# Fitting a nanobody to the strands and loops of an acylphosphatase

How can a nanobody grip a surface that mixes oily side chains with charges of both signs? Our target, an acylphosphatase from the Patescibacteria group, offers such a site: a binder must cover nonpolar atoms without stranding polar ones.

Target: MSEKQSELHCIVTGRVQGVAYRNFVQAIAVDLSIKGFVANLPDGSVEVLAQGEYGVLKVFKNHLQKGPTEARVGTIYEEWREPSKEFERFTIL

Starting nanobody: EVQLVESGGGLVQAGGSLRLSCAASGFTDSAKQEYWYRQAPGKEREWVAAILNPRYINYADSVKGRFTISRDNSKNTVYLQMNSLKPEDTAVYYCNVRAATDRGLYEDYWGQGTQVTVSS

Computed backbone of the complex, before any changes:
Amino acid sequence: MSEKQSELHCIVTGRVQGVAYRNFVQAIAVDLSIKGFVANLPDGSVEVLAQGEYGVLKVFKNHLQKGPTEARVGTIYEEWREPSKEFERFTIL
Amino acid sequence: EVQLVESGGGLVQAGGSLRLSCAASGFTDSAKQEYWYRQAPGKEREWVAAILNPRYINYADSVKGRFTISRDNSKNTVYLQMNSLKPEDTAVYYCNVRAATDRGLYEDYWGQGTQVTVSS
Repeated sequence: MSEKQSELHCIVTGRVQGVAYRNFVQAIAVDLSIKGFVANLPDGSVEVLAQGEYGVLKVFKNHLQKGPTEARVGTIYEEWREPSKEFERFTIL
Repeated sequence: EVQLVESGGGLVQAGGSLRLSCAASGFTDSAKQEYWYRQAPGKEREWVAAILNPRYINYADSVKGRFTISRDNSKNTVYLQMNSLKPEDTAVYYCNVRAATDRGLYEDYWGQGTQVTVSS
């Protein structure tokens, strides 16, 4: 069994602050055993960094695009990497 | 030993241009987010421009079309090209870097600021 780890780094645009987006993201990440963080940025976007198995991160990304009911998610700018640092949990920053 | 060194501020006539620089050292993480902020007398500090990882650049509405943020990765330097300057752009401009740690904390680093004064 291969446990290949990937890192997904995203900037999420749209109506994504003040709509419980970070709580939604953390809940999904915990359910999927994903580590990393989610943070509101000063320009109104949301930053997400997620580490986990590649296939699981693809499922996670689909959730990011849907978002919670009150959000209107726009373009997600994404980059895939190999993790250089390991996160111990998934944190709201 | 993180350092942010700002330069390029000064006095300029309305309609003129300035280019601000922010040279950064001591960072090793490619996930850092870089900003220009400004603070006019008697006002709160406000973000002006952002160059975000990955691949997103954003501006405050008040400067769109006039200001351009860019980065030279070989010099670890972020620039703010300011064109068509107005007296209302008069402020101290600050460079800011935000970087997430592997302990789930954001670290904010600020330069000392550089004064931009736009005369009518």

Nothing here is measured in a laboratory: structures are computed, and each effect is judged from a model's assessment of the interface. Residues are numbered sequentially along each chain, not by an antibody scheme. All mutations are in the binder, and each mutant is built on and compared with the incumbent, the best design so far.

## The interface rim

Problem: Binder R98, in CDR3, rests against target P42. What does R98Y do?

Solution: The mutant is predicted to bind far worse, with no credible pose. A rigid ring may not fit where the flexible arginine lies.

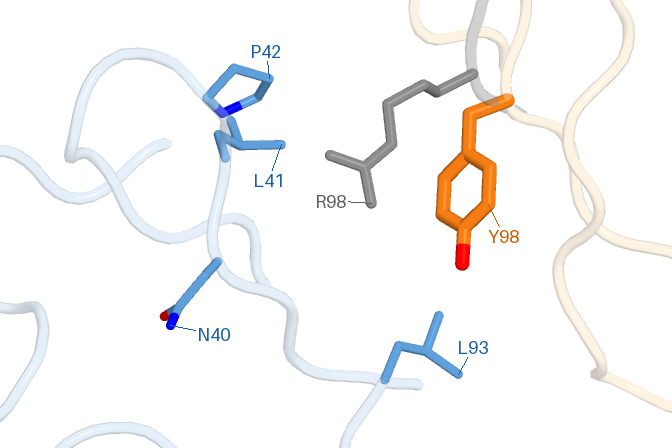
R98Y near target N40, L41, P42 and L93, with the old side chain gray, the new one orange and target residues blue. Only one of the repeated predictions is pictured each time, with dashes for its possible hydrogen bonds; a bond that most other predictions lack is treated as absent in the text.

Problem: A31, in CDR1, only grazes target H9 and E47. Does A31G matter?

Solution: Predicted binding is worse. Glycine brushes target R81, the pose shifts, and binder P54 leaves target H9, C10 and I11. Added backbone freedom may unsettle the loop.

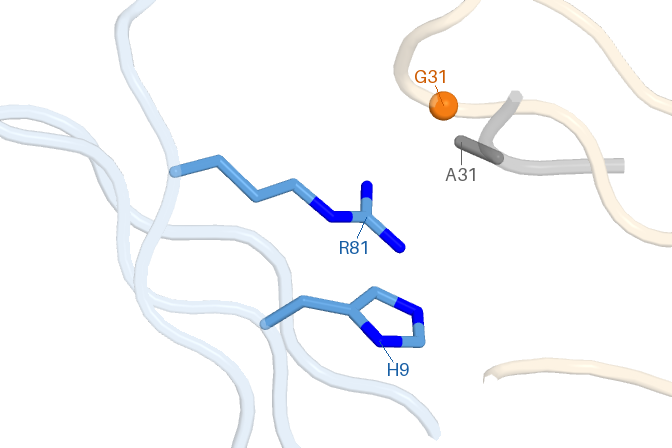
A31G with target H9 and R81.

## CDR2 and the target's strands

Problem: L52, in CDR2, lies on target I11 and L41; D102, in CDR3, meets target K85. How do L52Y and D102S fare together?

Solution: They are predicted to bind far worse. The tyrosine also reaches target D43, the serine scarcely meets the target, and binder P54 again leaves H9, C10 and I11. Crowding by the ring is plausible, but neither mutation is isolated.

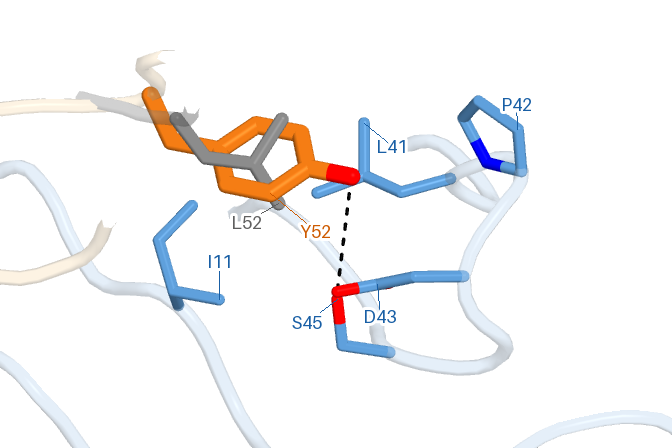
L52Y with target I11, L41, P42, D43 and S45.

Problem: Binder P54 nestles against target H9, C10, I11, E78 and E79. What if P54K accompanies L52Y?

Solution: Binding is expected to be far worse, and no reliable pose emerges. Both side chains grow, perhaps overfilling this patch.

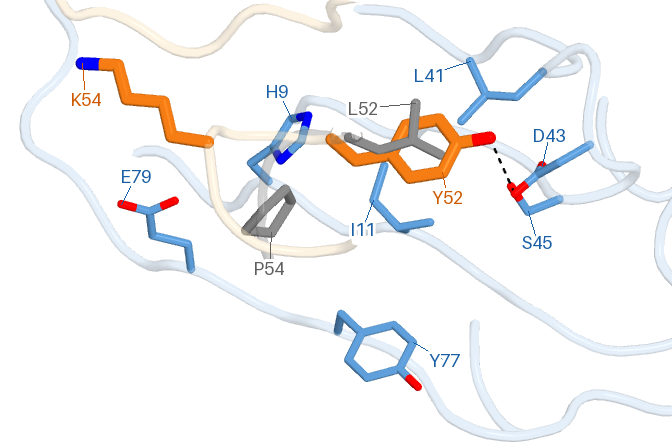
L52Y and P54K with target H9, I11, L41, D43, S45, Y77 and E79.

Problem: A100, in CDR3, touches target F37. What happens when P54K is paired with A100I?

Solution: Again the prediction is far worse binding, without a settled pose. The shared P54K is a suspect.

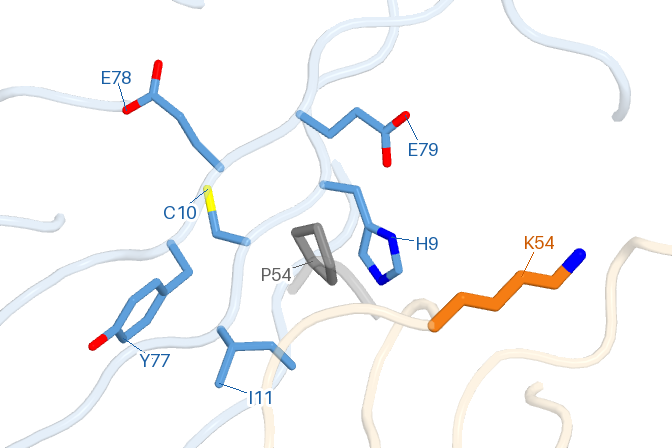
P54K, overlaid on the incumbent's pose, with target H9, C10, I11, Y77, E78 and E79.

Problem: What does P54K do alone?

Solution: It too is predicted to bind far worse and finds no dependable pose, so it could account for both preceding results. Proline's compact ring and constrained backbone probably matter more than any attraction between lysine and the target's glutamates.

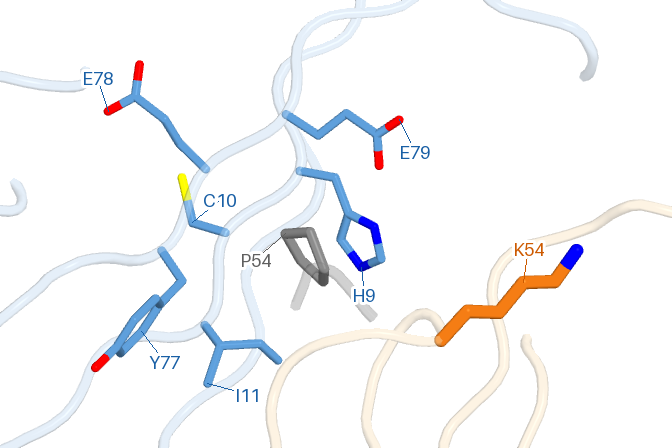
P54K alone, placed on the incumbent's pose beside target H9, C10, I11, Y77, E78 and E79.

Problem: A31Q lengthens the alanine near target H9, while L52N puts an amide in place of the leucine on target I11 and L41. What follows?

Solution: Modelled binding is far worse. Q31 hydrogen-bonds to target R81, but N52 keeps only I11. Losing nonpolar cover over L41 may outweigh the new bond.

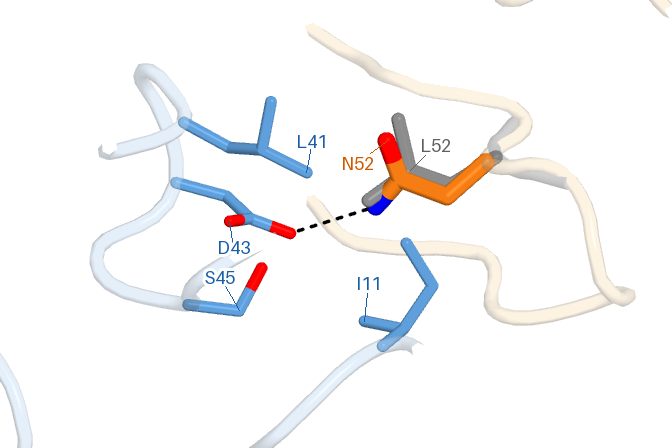
L52N with target I11, L41, D43 and S45.

Problem: Y56, in CDR2, covers target I11, T13 and Y77. How does Y56E fare?

Solution: It is predicted to bind far worse, with no convincing pose. Glutamate presumably cannot replace the ring's broad packing surface.

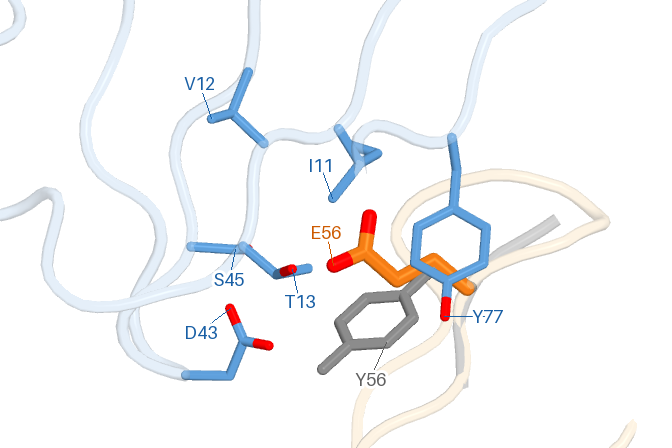
Y56E, overlaid on the incumbent's pose, with target I11, V12, T13, D43, S45 and Y77.

## Around target P42, L93 and R81

Problem: Binder Y35, in CDR1, and R98 both press on target P42. What about Y35S with R98L?

Solution: Predicted binding is far worse, and the pose is uncertain. Shortening both side chains may uncover the proline, though their shares cannot be separated.

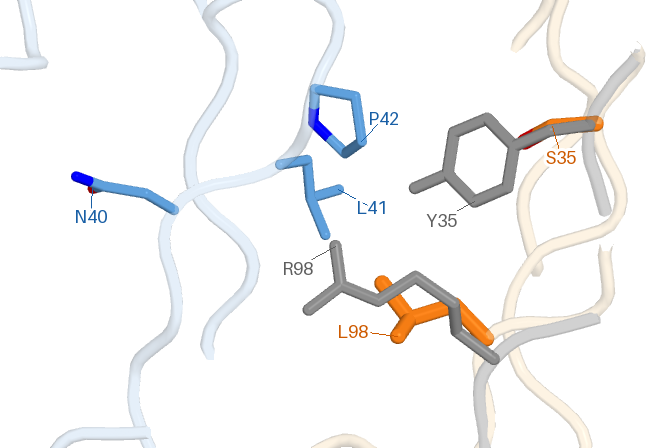
R98L and Y35S, overlaid on the incumbent's pose, with target N40, L41 and P42.

Problem: Y106, in CDR3, contacts target A39, L41 and L93 and hydrogen-bonds to target E47. What does Y106M change?

Solution: The mutant is predicted to bind about equally well, and the incumbent stays. Methionine retains only L93, while binder D102 picks up target F87. The hydroxyl's bond appears dispensable.

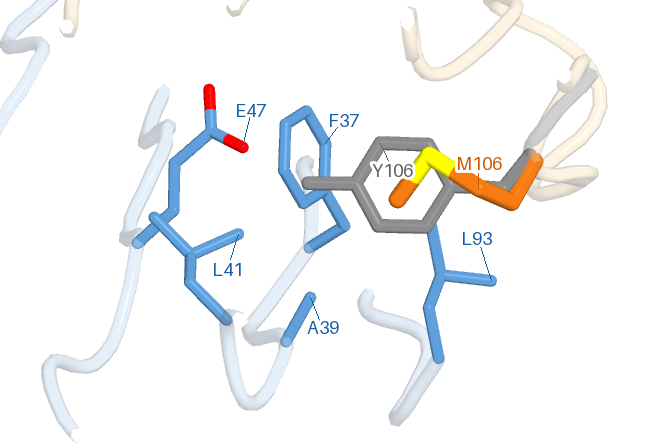
Y106M with target F37, A39, L41, E47 and L93.

Problem: A31 barely reaches target H9 and E47, and Y35 sits on target P42. What do A31E and Y35I yield?

Solution: This mutant is predicted to bind better and becomes the incumbent. E31 forms a salt bridge with target R81, despite the like charge of target E7 nearby, and I35 still contacts P42. Charge pairing is an appealing explanation, but either mutation may contribute.

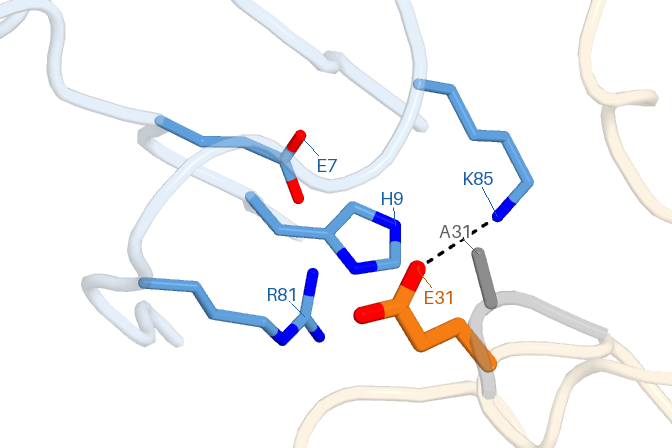
A31E with target E7, H9, R81 and K85.

Problem: Binder Y106 now touches target L93 and bonds to target E47. What comes of Y106A?

Solution: Binding is predicted to be worse. Alanine meets target F37 as the pose shifts, breaking binder salt bridges to target K85 and R81. Since methionine is tolerated, enough bulk to reach L93 probably steadies the pose.

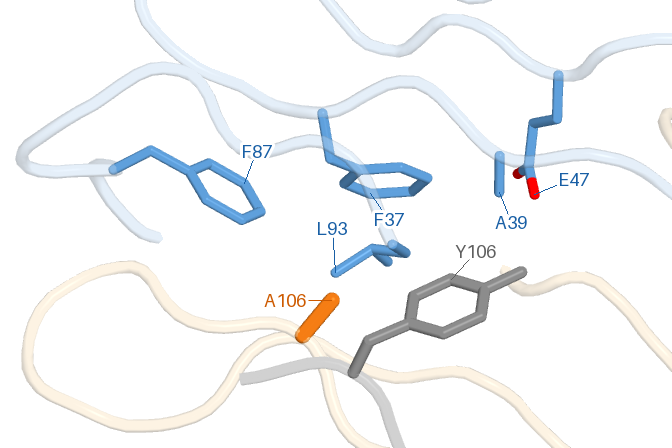
Y106A with target F37, A39, E47, F87 and L93.

## The patch around target I11

Problem: Binder Y56 still spans target I11, T13 and Y77. What is the effect of Y56I?

Solution: It is expected to bind far worse and has no trustworthy pose. Nonpolar character alone seems insufficient.

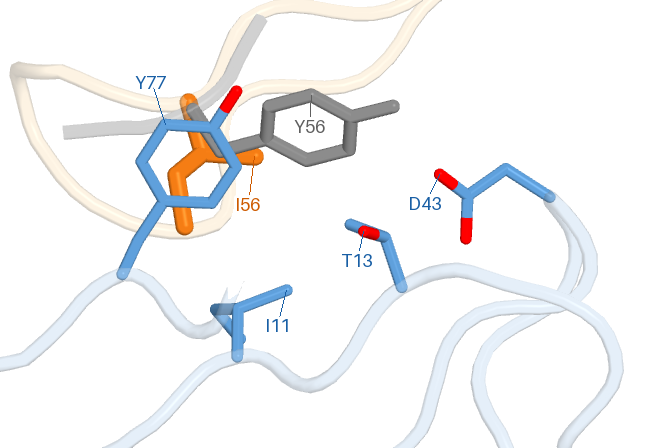
Y56I, overlaid on the incumbent's pose, with target I11, T13, D43 and Y77.

Problem: Binder L52 covers target I11 and L41, and P54 meets target H9, C10, E78 and E79. How do L52F and P54H behave?

Solution: The pair is predicted to bind far worse. F52 trades I11 for target P42 and D43, and H54 merely skims E79. The larger rings apparently fit the strands poorly.

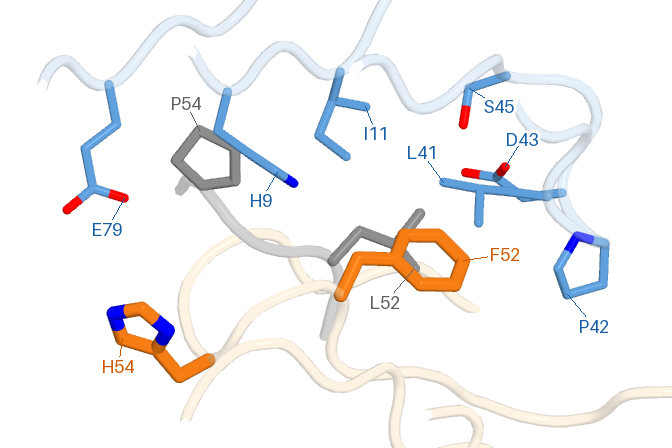
L52F and P54H with target H9, I11, L41, P42, D43, S45 and E79.

Problem: What does Y56W do in place of the tyrosine on target I11, T13 and Y77?

Solution: Predicted binding is again far worse, with no firm pose. Acidic, aliphatic and larger aromatic replacements all fall short, suggesting a need for tyrosine's particular shape, and possibly its hydroxyl.

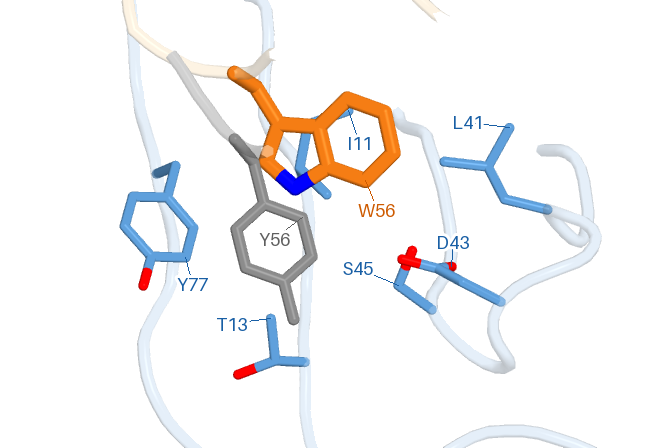
Y56W with target I11, T13, L41, D43, S45 and Y77.

## The target's K85 loop and neighboring strands

Problem: Binder D102 now just brushes target K85 and E86. What does D102S do alone?

Solution: It is predicted to bind better and joins A31E and Y35I in the incumbent. The backbones of S102 and target E86 hydrogen-bond, and binder A100 settles against target K85. Removing a negative charge near E86 may let the loops approach. This also casts suspicion on L52Y in their earlier pairing, although the background differs.

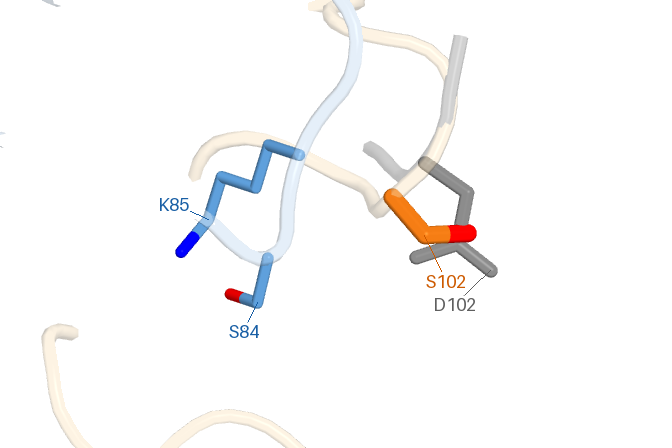
D102S with target S84 and K85.

Problem: Binder L52 and P54 still lie on the target's strands. How do L52Y and P54K fare on this incumbent?

Solution: They are predicted to bind far worse, again without a credible pose. Gains elsewhere apparently cannot offset these CDR2 changes.

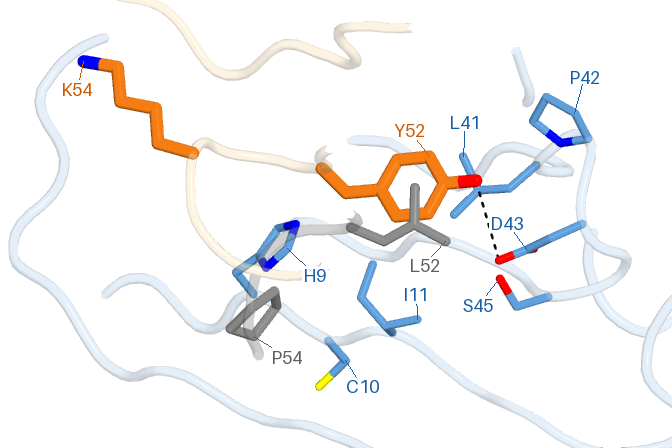
L52Y and P54K with target H9, C10, I11, L41, P42, D43 and S45.

Problem: Q33, in CDR1, rests on and hydrogen-bonds to target E47. What about Q33N with L52Y?

Solution: Far worse binding is predicted. N33 keeps the bond but loses the packing. Y52 bonds to target D43, while binder Y37 loses target P42 and binder R55 loses its bond to target E78. The ring may displace its neighbors, though Q33N could share responsibility.

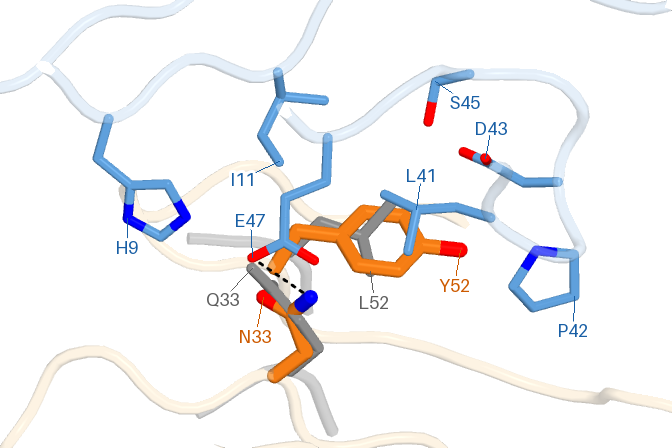
L52Y and Q33N with target H9, I11, L41, P42, D43, S45 and E47.

Problem: Binder I35 touches target P42, and A100 touches target K85. What results from I35Y with A100I?

Solution: The mutant is predicted to bind worse. Y35 still meets P42, and I100 reaches target F37 and F87, but binder E31 loses a salt bridge to K85. Bulk at 100 may disturb that loop, or isoleucine may suit 35 better.

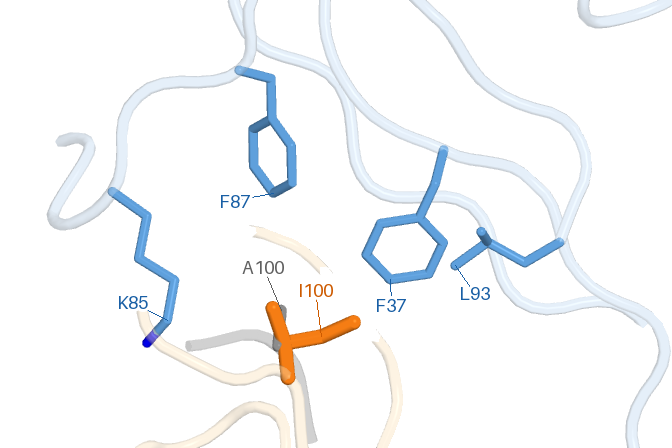
A100I with target F37, K85, F87 and L93.

## What this target wants

The best design carries A31E, Y35I and D102S. It is predicted to bind better than the start, with moderate confidence in the interface.

Final nanobody: EVQLVESGGGLVQAGGSLRLSCAASGFTDSEKQEIWYRQAPGKEREWVAAILNPRYINYADSVKGRFTISRDNSKNTVYLQMNSLKPEDTAVYYCNVRAATSRGLYEDYWGQGTQVTVSS

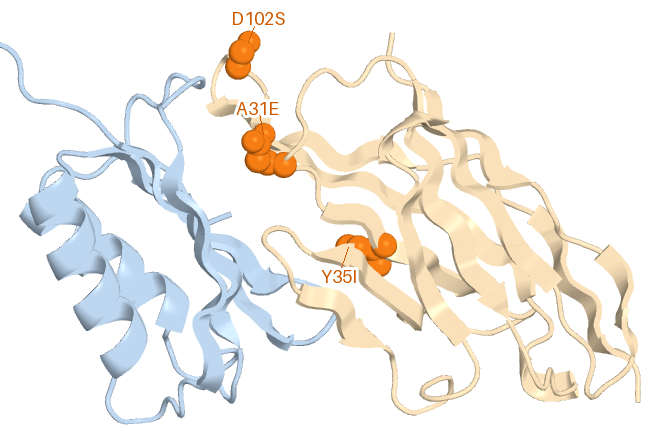
The final complex, with the target pale blue, the binder pale orange and side chains that differ from the start as orange spheres.

The predictions favor a closely fitted CDR2: proline at 54 against the target's strands, tyrosine at 56 over target I11, T13 and Y77, and leucine at 52 on target I11 and L41, though 52 is never changed alone. Target P42 is covered by binder I35 and framework residues Y37 and W47, while binder Q33 and N58 hydrogen-bond to target E47 and D43.

At the rim, the predictions favor glutamate at 31, facing target R81 and K85, together with isoleucine at 35. They also favor small, neutral serine at 102 and a substantial side chain, tyrosine or methionine, at 106. They argue against glycine at 31, tyrosine at 98, alanine at 106, and any of the replacements tried in CDR2, even those that add a hydrogen bond.